The target is an HPr domain-containing protein from unclassified Candidatus Omnitrophota, possibly just one domain of it.

Target sequence: MKVKKKMRVRAKLGLHARPAAMFVEAANKFISKIRVRKDDLVVDGKSILNILMLGVECGDEILVEAEGEDAHQAVETLQEIVDKEDV

Starting antibody Fv, numbered sequentially along each chain: VH: EVQLQQSGPGLVKPSQTLSLTCAISGDSSSGTVGIWNWIRQSPSRGLEWLGRTLFTPDAVNDYAVSVKSRITINPDTSKNQFSLQLNSVTPEDTAVYYCARAQLSLDAYGGARGLDVWGQGTMVTVSS VL: QAVVTQPASVSGSPGQSITISCTGTSSDVVRRKSISWYQQHPGKAPKLIIYEVSKRPSGISYRFSGSKSGNTASLTISGLQAEDEANYYCSSGPSRPSFGGGTKVTVL

Predicted complex (target, then binder):
């Protein structure tokens, strides 16, 4: 099962530091493979260094792809993290 | 303290491949991870970021759209070096080329800092 | 193609304060982005003097300060000295840095 969803980052400091750690921690709880794309760069969503390298800032749009049996739950959980403004 | 030393030829003929190497030396802080960049500077284009890489088993290369079809950056962990190859060069590629580090933080507030360590620069002229 | 713009030149007398602006070419560029500033003397590599809008790396004088208001970031050099005569570049984002055209600072 493969699920793809576009997400807009709402955190004022973007997807770095604490939000990036939260995203990666959540992603690692799922069996599905997690990929995150910004522009033409695709990274492993379970790797903190990969996520930080993306340099996702507030207002940026990312594509999150999950592939596996828990893909729907993974995308829902990751969407909730990306939607937080105050992290 | 981290230092970057560049090497490579300063004259390249049109249509050939520009090839430069950046050697990394010195101590980095514990828990510090570098993102290794190539930048060039010319009178017509100013400072222009070309691309970057990581020294990890899951290394990801990120290239500027303007050169993506011609550029390759190769990390070499065994030699603590990373290289730049730019294929099919023209006189428009004449510039001073720099390697540079952006530092990632691995603590809870991690983030990428600016380009805090730079190589000495290599003037590359593309001419017949 | 530049994502940020800077004035071509700024001048000041020794001891004065000067400010260099860095404005996004669209209304959101600087507002949403991490901004860095680099100093470059002739024949030398650029040197990072400000990152994340207002933070100074170790060894950078307190005379250099950074700020942001709306879609404009500013570098202020207080107590201007002859050694500050150089080109100054802002860049948006450390991930894929986009550099301004540079500002030549002249000390009168």

Every structure and every change in binding described here is computed, not measured.

The first mutant combines heavy-chain G111L with light-chain S95D. In a word, its predicted binding is worse than that of the starting design, which remains the incumbent. L111 leans on target H16, which glycine only grazed. D95 hydrogen-bonds to H16 and meets target G55, but gives up serine's hydrogen bond to the target L54 backbone. Light-chain S34 also loses its backbone bond to target E57, and light-chain R96 its salt bridge to target D40, losses that may outweigh the gains.

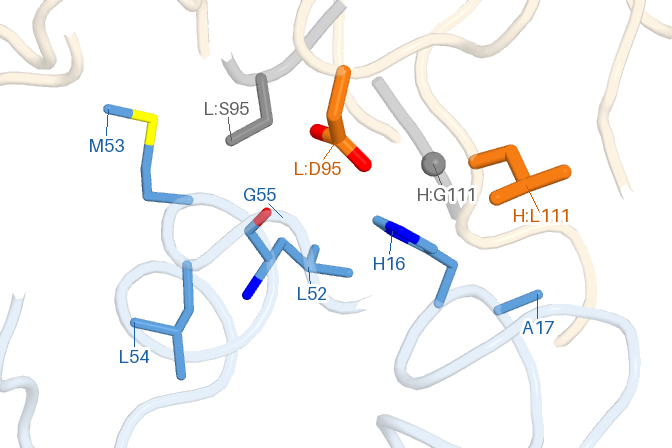
Light-chain S95D and heavy-chain G111L near target H16, L54 and G55, with old side chains in gray, new ones in orange and target residues in blue. The close-ups each come from a single predicted structure, whose polar contacts are dashed; the description keeps to bonds found in a majority of the models.

Taken as a whole, the mutant with heavy-chain R52Q, A108E and G111L is predicted to bind far less tightly than the incumbent. Its placement on the target is too uncertain to read new contacts from. A108 and G111 only skimmed the target, whereas R52 lay against target M53 and hydrogen-bonded to its backbone. Losing that long arginine is a plausible cause, though the three replacements cannot be separated.

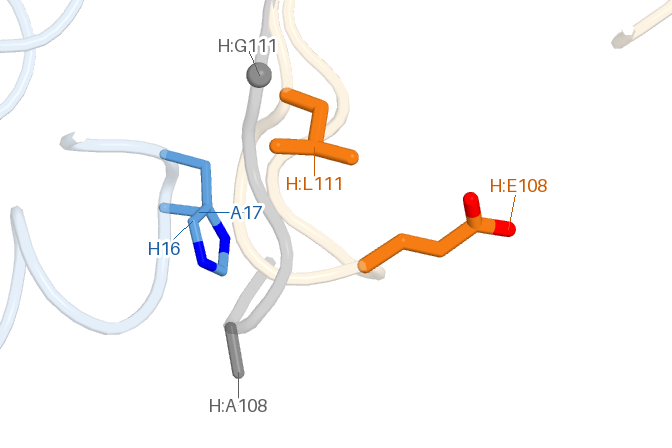
Heavy-chain G111L and A108E beside target H16 and A17.

With heavy-chain T56S and light-chain K33R in place, the antibody is predicted to outbind the incumbent, and both replacements are carried forward. T56 only brushed target L49, and serine makes no lasting contact. K33 formed a salt bridge with target E57 but sat near the like charge of target K38. R33 instead rests against target L13, hydrogen-bonds to its backbone and makes a backbone bond to E57. Nearby, light-chain R31 gains a hydrogen bond to the target C58 backbone and a salt bridge with target D60, while heavy-chain Y109 reaches L13. Arginine's reach and extra hydrogen-bond donors may help seat the whole first light-chain loop.

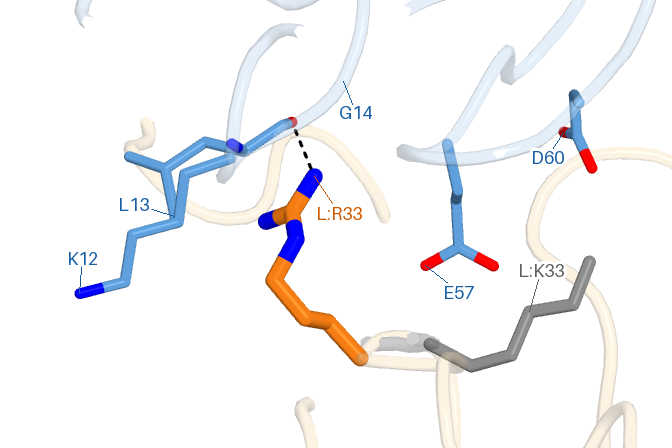
Light-chain K33R among target K12, L13, G14, E57 and D60.

Modelled binding after heavy-chain L54I with light-chain R32F and S95N is much weaker, so the incumbent stays. The branched isoleucine loosens leucine's hold on target M53. Phenylalanine cannot reproduce the salt bridges from R32 to target E57 and D60, and N95 trades the bond to the target L54 backbone for contact with target G55. Light-chain R33 picks up D60, but R31 loses both its bonds. Removing a positive charge from this acidic patch probably contributes.

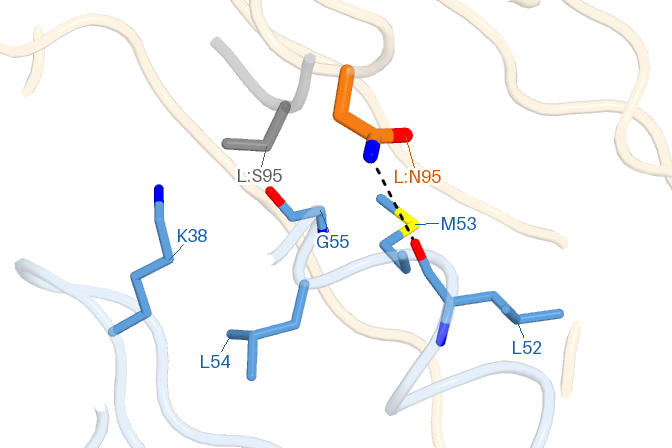
Light-chain S95N beside target L52, M53, L54 and G55.

Summed up in a word, the prediction for heavy-chain A102L, L104V and Y109P is worse. Position 102 stays clear of the target with either residue. The shorter V104 hardly reaches target L52, against which leucine sat snugly, and P109 keeps only a trace of tyrosine's contact with target L13. Light-chain R31 again loses its bonds. Thinner hydrophobic contact is a reasonable explanation, and the incumbent is kept.

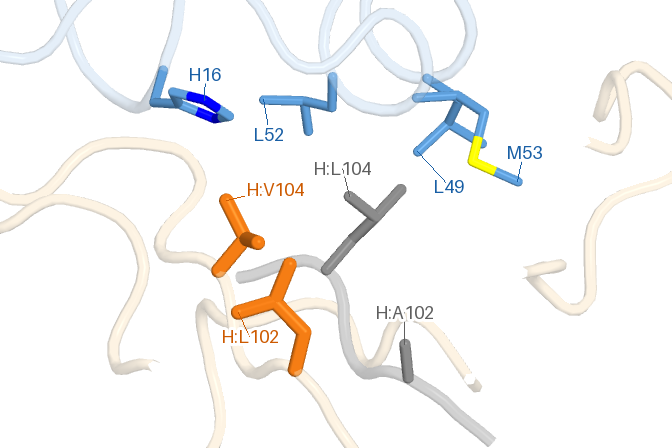
Heavy-chain L104V and A102L near target H16, L49, L52 and M53.

As a pair, heavy-chain D58T and light-chain S95V are expected to bind the target far less tightly than the incumbent. D58 hydrogen-bonded to target S47 and made a backbone bond to target N50, and threonine retains neither. Valine has no hydroxyl to offer the target L54 backbone. Light-chain R31 and heavy-chain Y109 also let go of their partners, so polar links are lost on both chains with nothing in return.

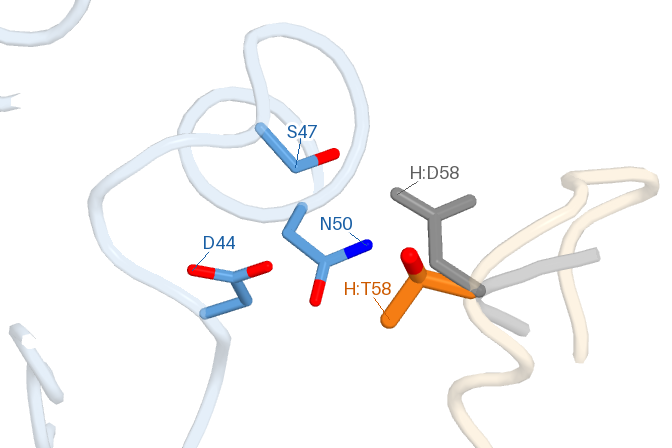
Heavy-chain D58T beside target D44, S47 and N50.

With heavy-chain L104R and L106V in place, the antibody appears in the model to fall far short of the incumbent. R104 still lies against target L52, but V106 loses even leucine's light touch on target A17 and L52. The antibody shifts on the target, drawing heavy-chain V33 off target L49 and moving heavy-chain Y109 from target L13 to R18. A long, charged side chain may be hard to accommodate on this hydrophobic surface.

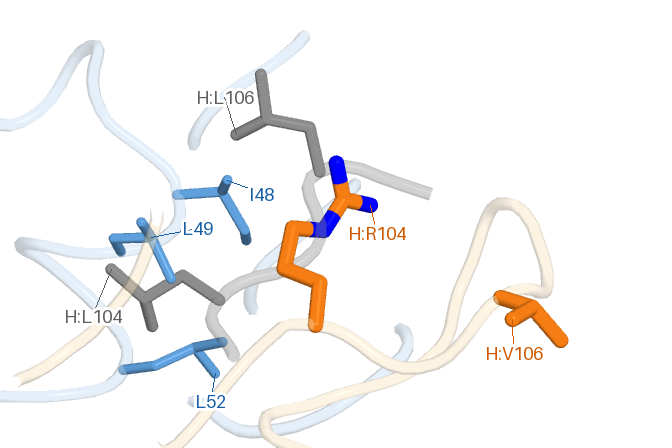
Heavy-chain L104R and L106V near target I48, L49 and L52, with the old binder laid onto the new pose.

Predicted binding after heavy-chain I35V and D107R with light-chain P94A is stronger, and this mutant becomes the incumbent. The contacts do not explain why. V35 touches target M53 less than isoleucine did, position 107 only skims target A17 either way, and A94 meets target G55 and E57 as proline did. Heavy-chain V60 even loses target V43. A change in loop flexibility or overall charge could be responsible.

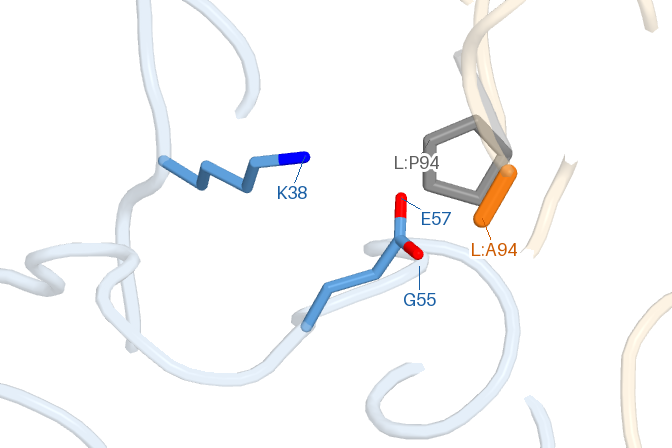
Light-chain P94A beside target K38, G55 and E57.

For heavy-chain L106I with light-chain R32L and S95N, the one-word prediction is worse. Where leucine was only loosely engaged, I106 nestles against target A17, I48 and L52 and makes a backbone-to-backbone bond with A17. N95 moves its hydrogen bond from the backbone of target L54 to that of L52. However, L32 forfeits the salt bridges to target E57 and D60, and light-chain R31 and R33 lose bonds too. The damage in this loop seems to outweigh the added hydrophobic contact, and the incumbent stands.

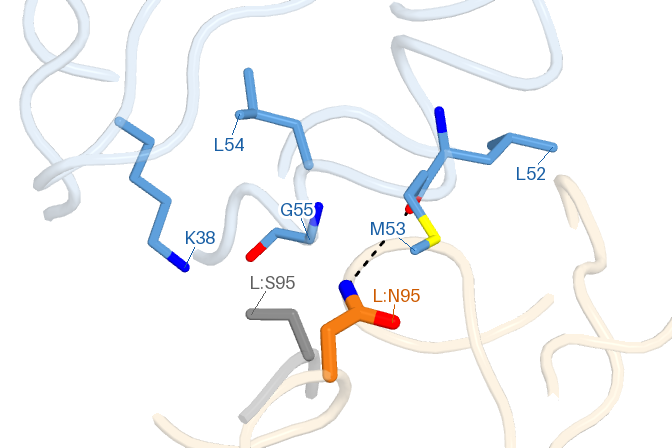
Light-chain S95N near target K38, L52, L54 and G55.

Taken together, heavy-chain L106M and light-chain R31T may well bind less tightly than the incumbent, according to the prediction. Methionine makes the same new contacts that isoleucine did. Threonine, short and uncharged, leaves the interface, giving up arginine's bond to the target C58 backbone, its contact with G59 and its salt bridge with D60. Since position 106 gains contacts, suspicion falls on the loss of R31.

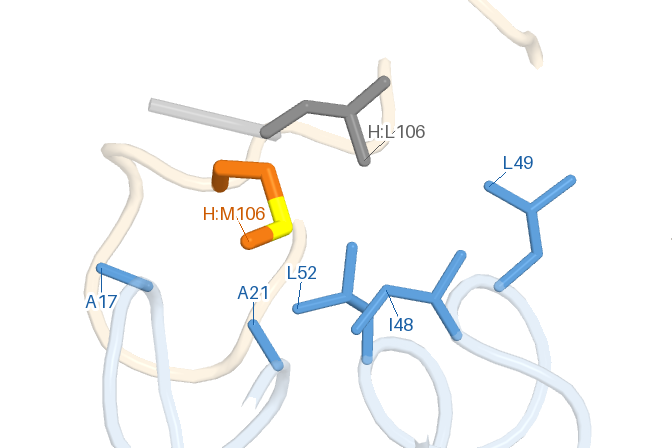
Heavy-chain L106M among target A17, I48, L49 and L52.

With heavy-chain L54P and A108P and light-chain R31K in place, the antibody is expected to underperform the incumbent. P54 preserves leucine's contacts with target L49 and M53, while P108 weakens alanine's contact with target R18. K31 keeps the positive charge yet finds no stable partner. This suggests that spanning target C58 and D60 takes arginine's length and forked guanidinium group, and that charge alone is insufficient.

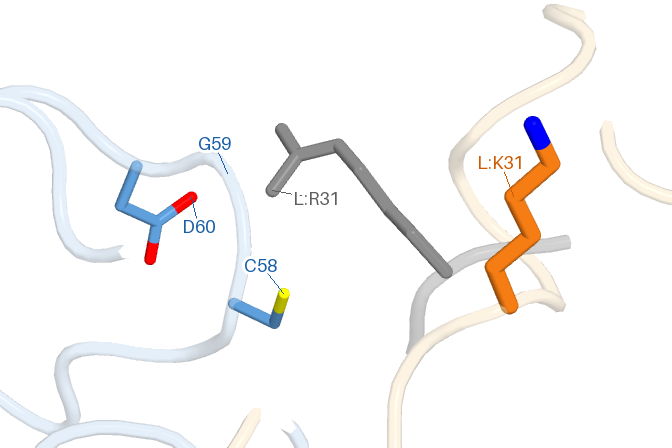
Light-chain R31K beside target C58, G59 and D60.

Computed binding after heavy-chain L106G and A108K is weaker than the incumbent's. Glycine removes leucine's faint contacts with target L49 and L52. Lysine abandons the contact that A108 made with target R18, perhaps because the two positive charges repel.

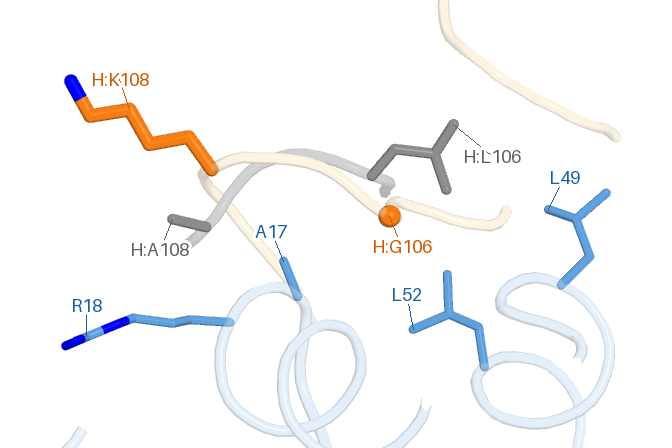
Heavy-chain L106G and A108K near target A17, R18, L49 and L52.

Put briefly, the forecast for heavy-chain L106Y with light-chain R96K is far worse. Tyrosine settles against target I48 and L52 more fully than leucine did. K96 touches target D39 but loses arginine's salt bridge with target D40. That bridge may be important, although a cost from the bulky tyrosine cannot be excluded, and neither replacement is kept.

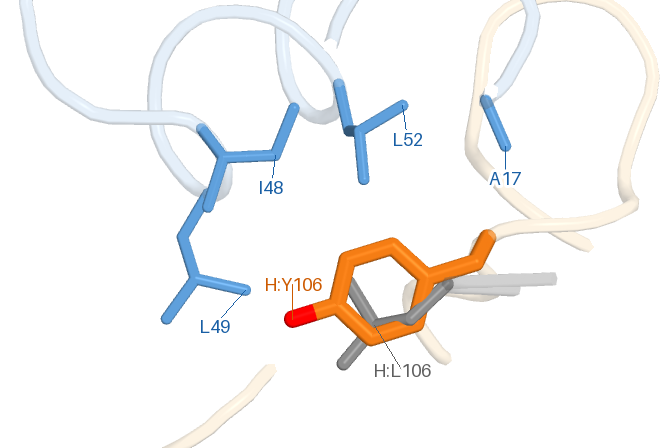
Heavy-chain L106Y among target A17, I48, L49 and L52.

Considered as a pair, heavy-chain Y109R and light-chain S95G are predicted to bind more tightly than the incumbent, and both are adopted. In the outgoing incumbent, Y109 only brushes target R18. R109 stretches along target L13 and H16 and adds a backbone hydrogen bond to H16, a likely source of the gain. G95 gives up serine's bond to the target L54 backbone, so that bond appears dispensable. The aspartate, asparagine and valine seen here in losing mutants are all larger, which hints that small size matters more.

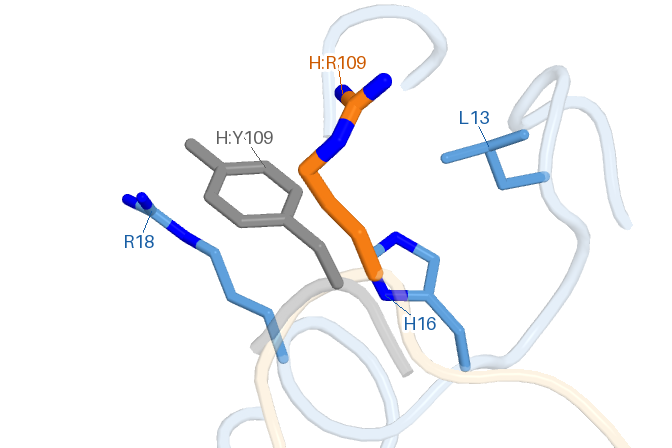
Heavy-chain Y109R beside target L13, H16 and R18.

With heavy-chain L106F and light-chain R31H in place, the antibody is predicted to trail the incumbent. Phenylalanine adds contact with target A17, I48 and L52, but heavy-chain R109 loses its hold on target H16. Histidine, like threonine and lysine before it, fails to reproduce the bonds from R31 to target C58 and D60. A new salt bridge from light-chain R33 to target E57 does not seem to compensate.

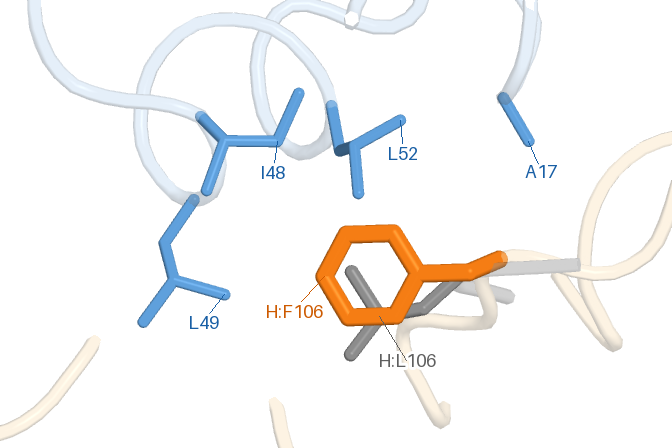
Heavy-chain L106F among target A17, I48, L49 and L52.

The best design overall is therefore the incumbent carrying heavy-chain I35V, T56S, D107R and Y109R with light-chain K33R, P94A and S95G. It is predicted to bind far better than the starting design, and its interface is modelled with confidence.

Final sequence: VH: EVQLQQSGPGLVKPSQTLSLTCAISGDSSSGTVGVWNWIRQSPSRGLEWLGRTLFSPDAVNDYAVSVKSRITINPDTSKNQFSLQLNSVTPEDTAVYYCARAQLSLRARGGARGLDVWGQGTMVTVSS VL: QAVVTQPASVSGSPGQSITISCTGTSSDVVRRRSISWYQQHPGKAPKLIIYEVSKRPSGISYRFSGSKSGNTASLTISGLQAEDEANYYCSSGAGRPSFGGGTKVTVL

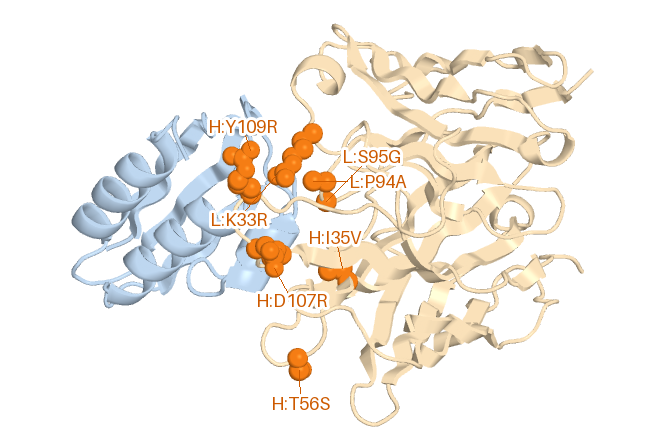
The final complex, with the target in pale blue, the antibody in pale orange and the side chains that differ from the start as orange spheres.

Against this target, the predictions favor a hydrophobic center surrounded by polar anchors, with the caveat that no replacement was tested singly. Target L49, L52 and M53 are covered by heavy-chain V33, L54, V60 and L104, with leucine preferred at 54 and 104. Heavy-chain R52 bonds to the M53 backbone, and heavy-chain D58 links to target S47 and N50. Along the edge formed by target L13, E57, C58 and D60, the predictions favor arginines at light-chain 31, 32 and 33. They also favor arginine at heavy-chain 109, for target L13 and H16, and at light-chain 96, which joins heavy-chain K68 in pairing with target D40. Small residues appear to suit light-chain 94 and 95 and heavy-chain 108.

The predictions argue against replacing the arginine anchors, even with lysine, against shortening or charging heavy-chain L104, and against enlarging light-chain 95. Extra hydrophobic contact at heavy-chain 106 never makes up for a lost arginine in these mutants, and its value on its own remains unknown.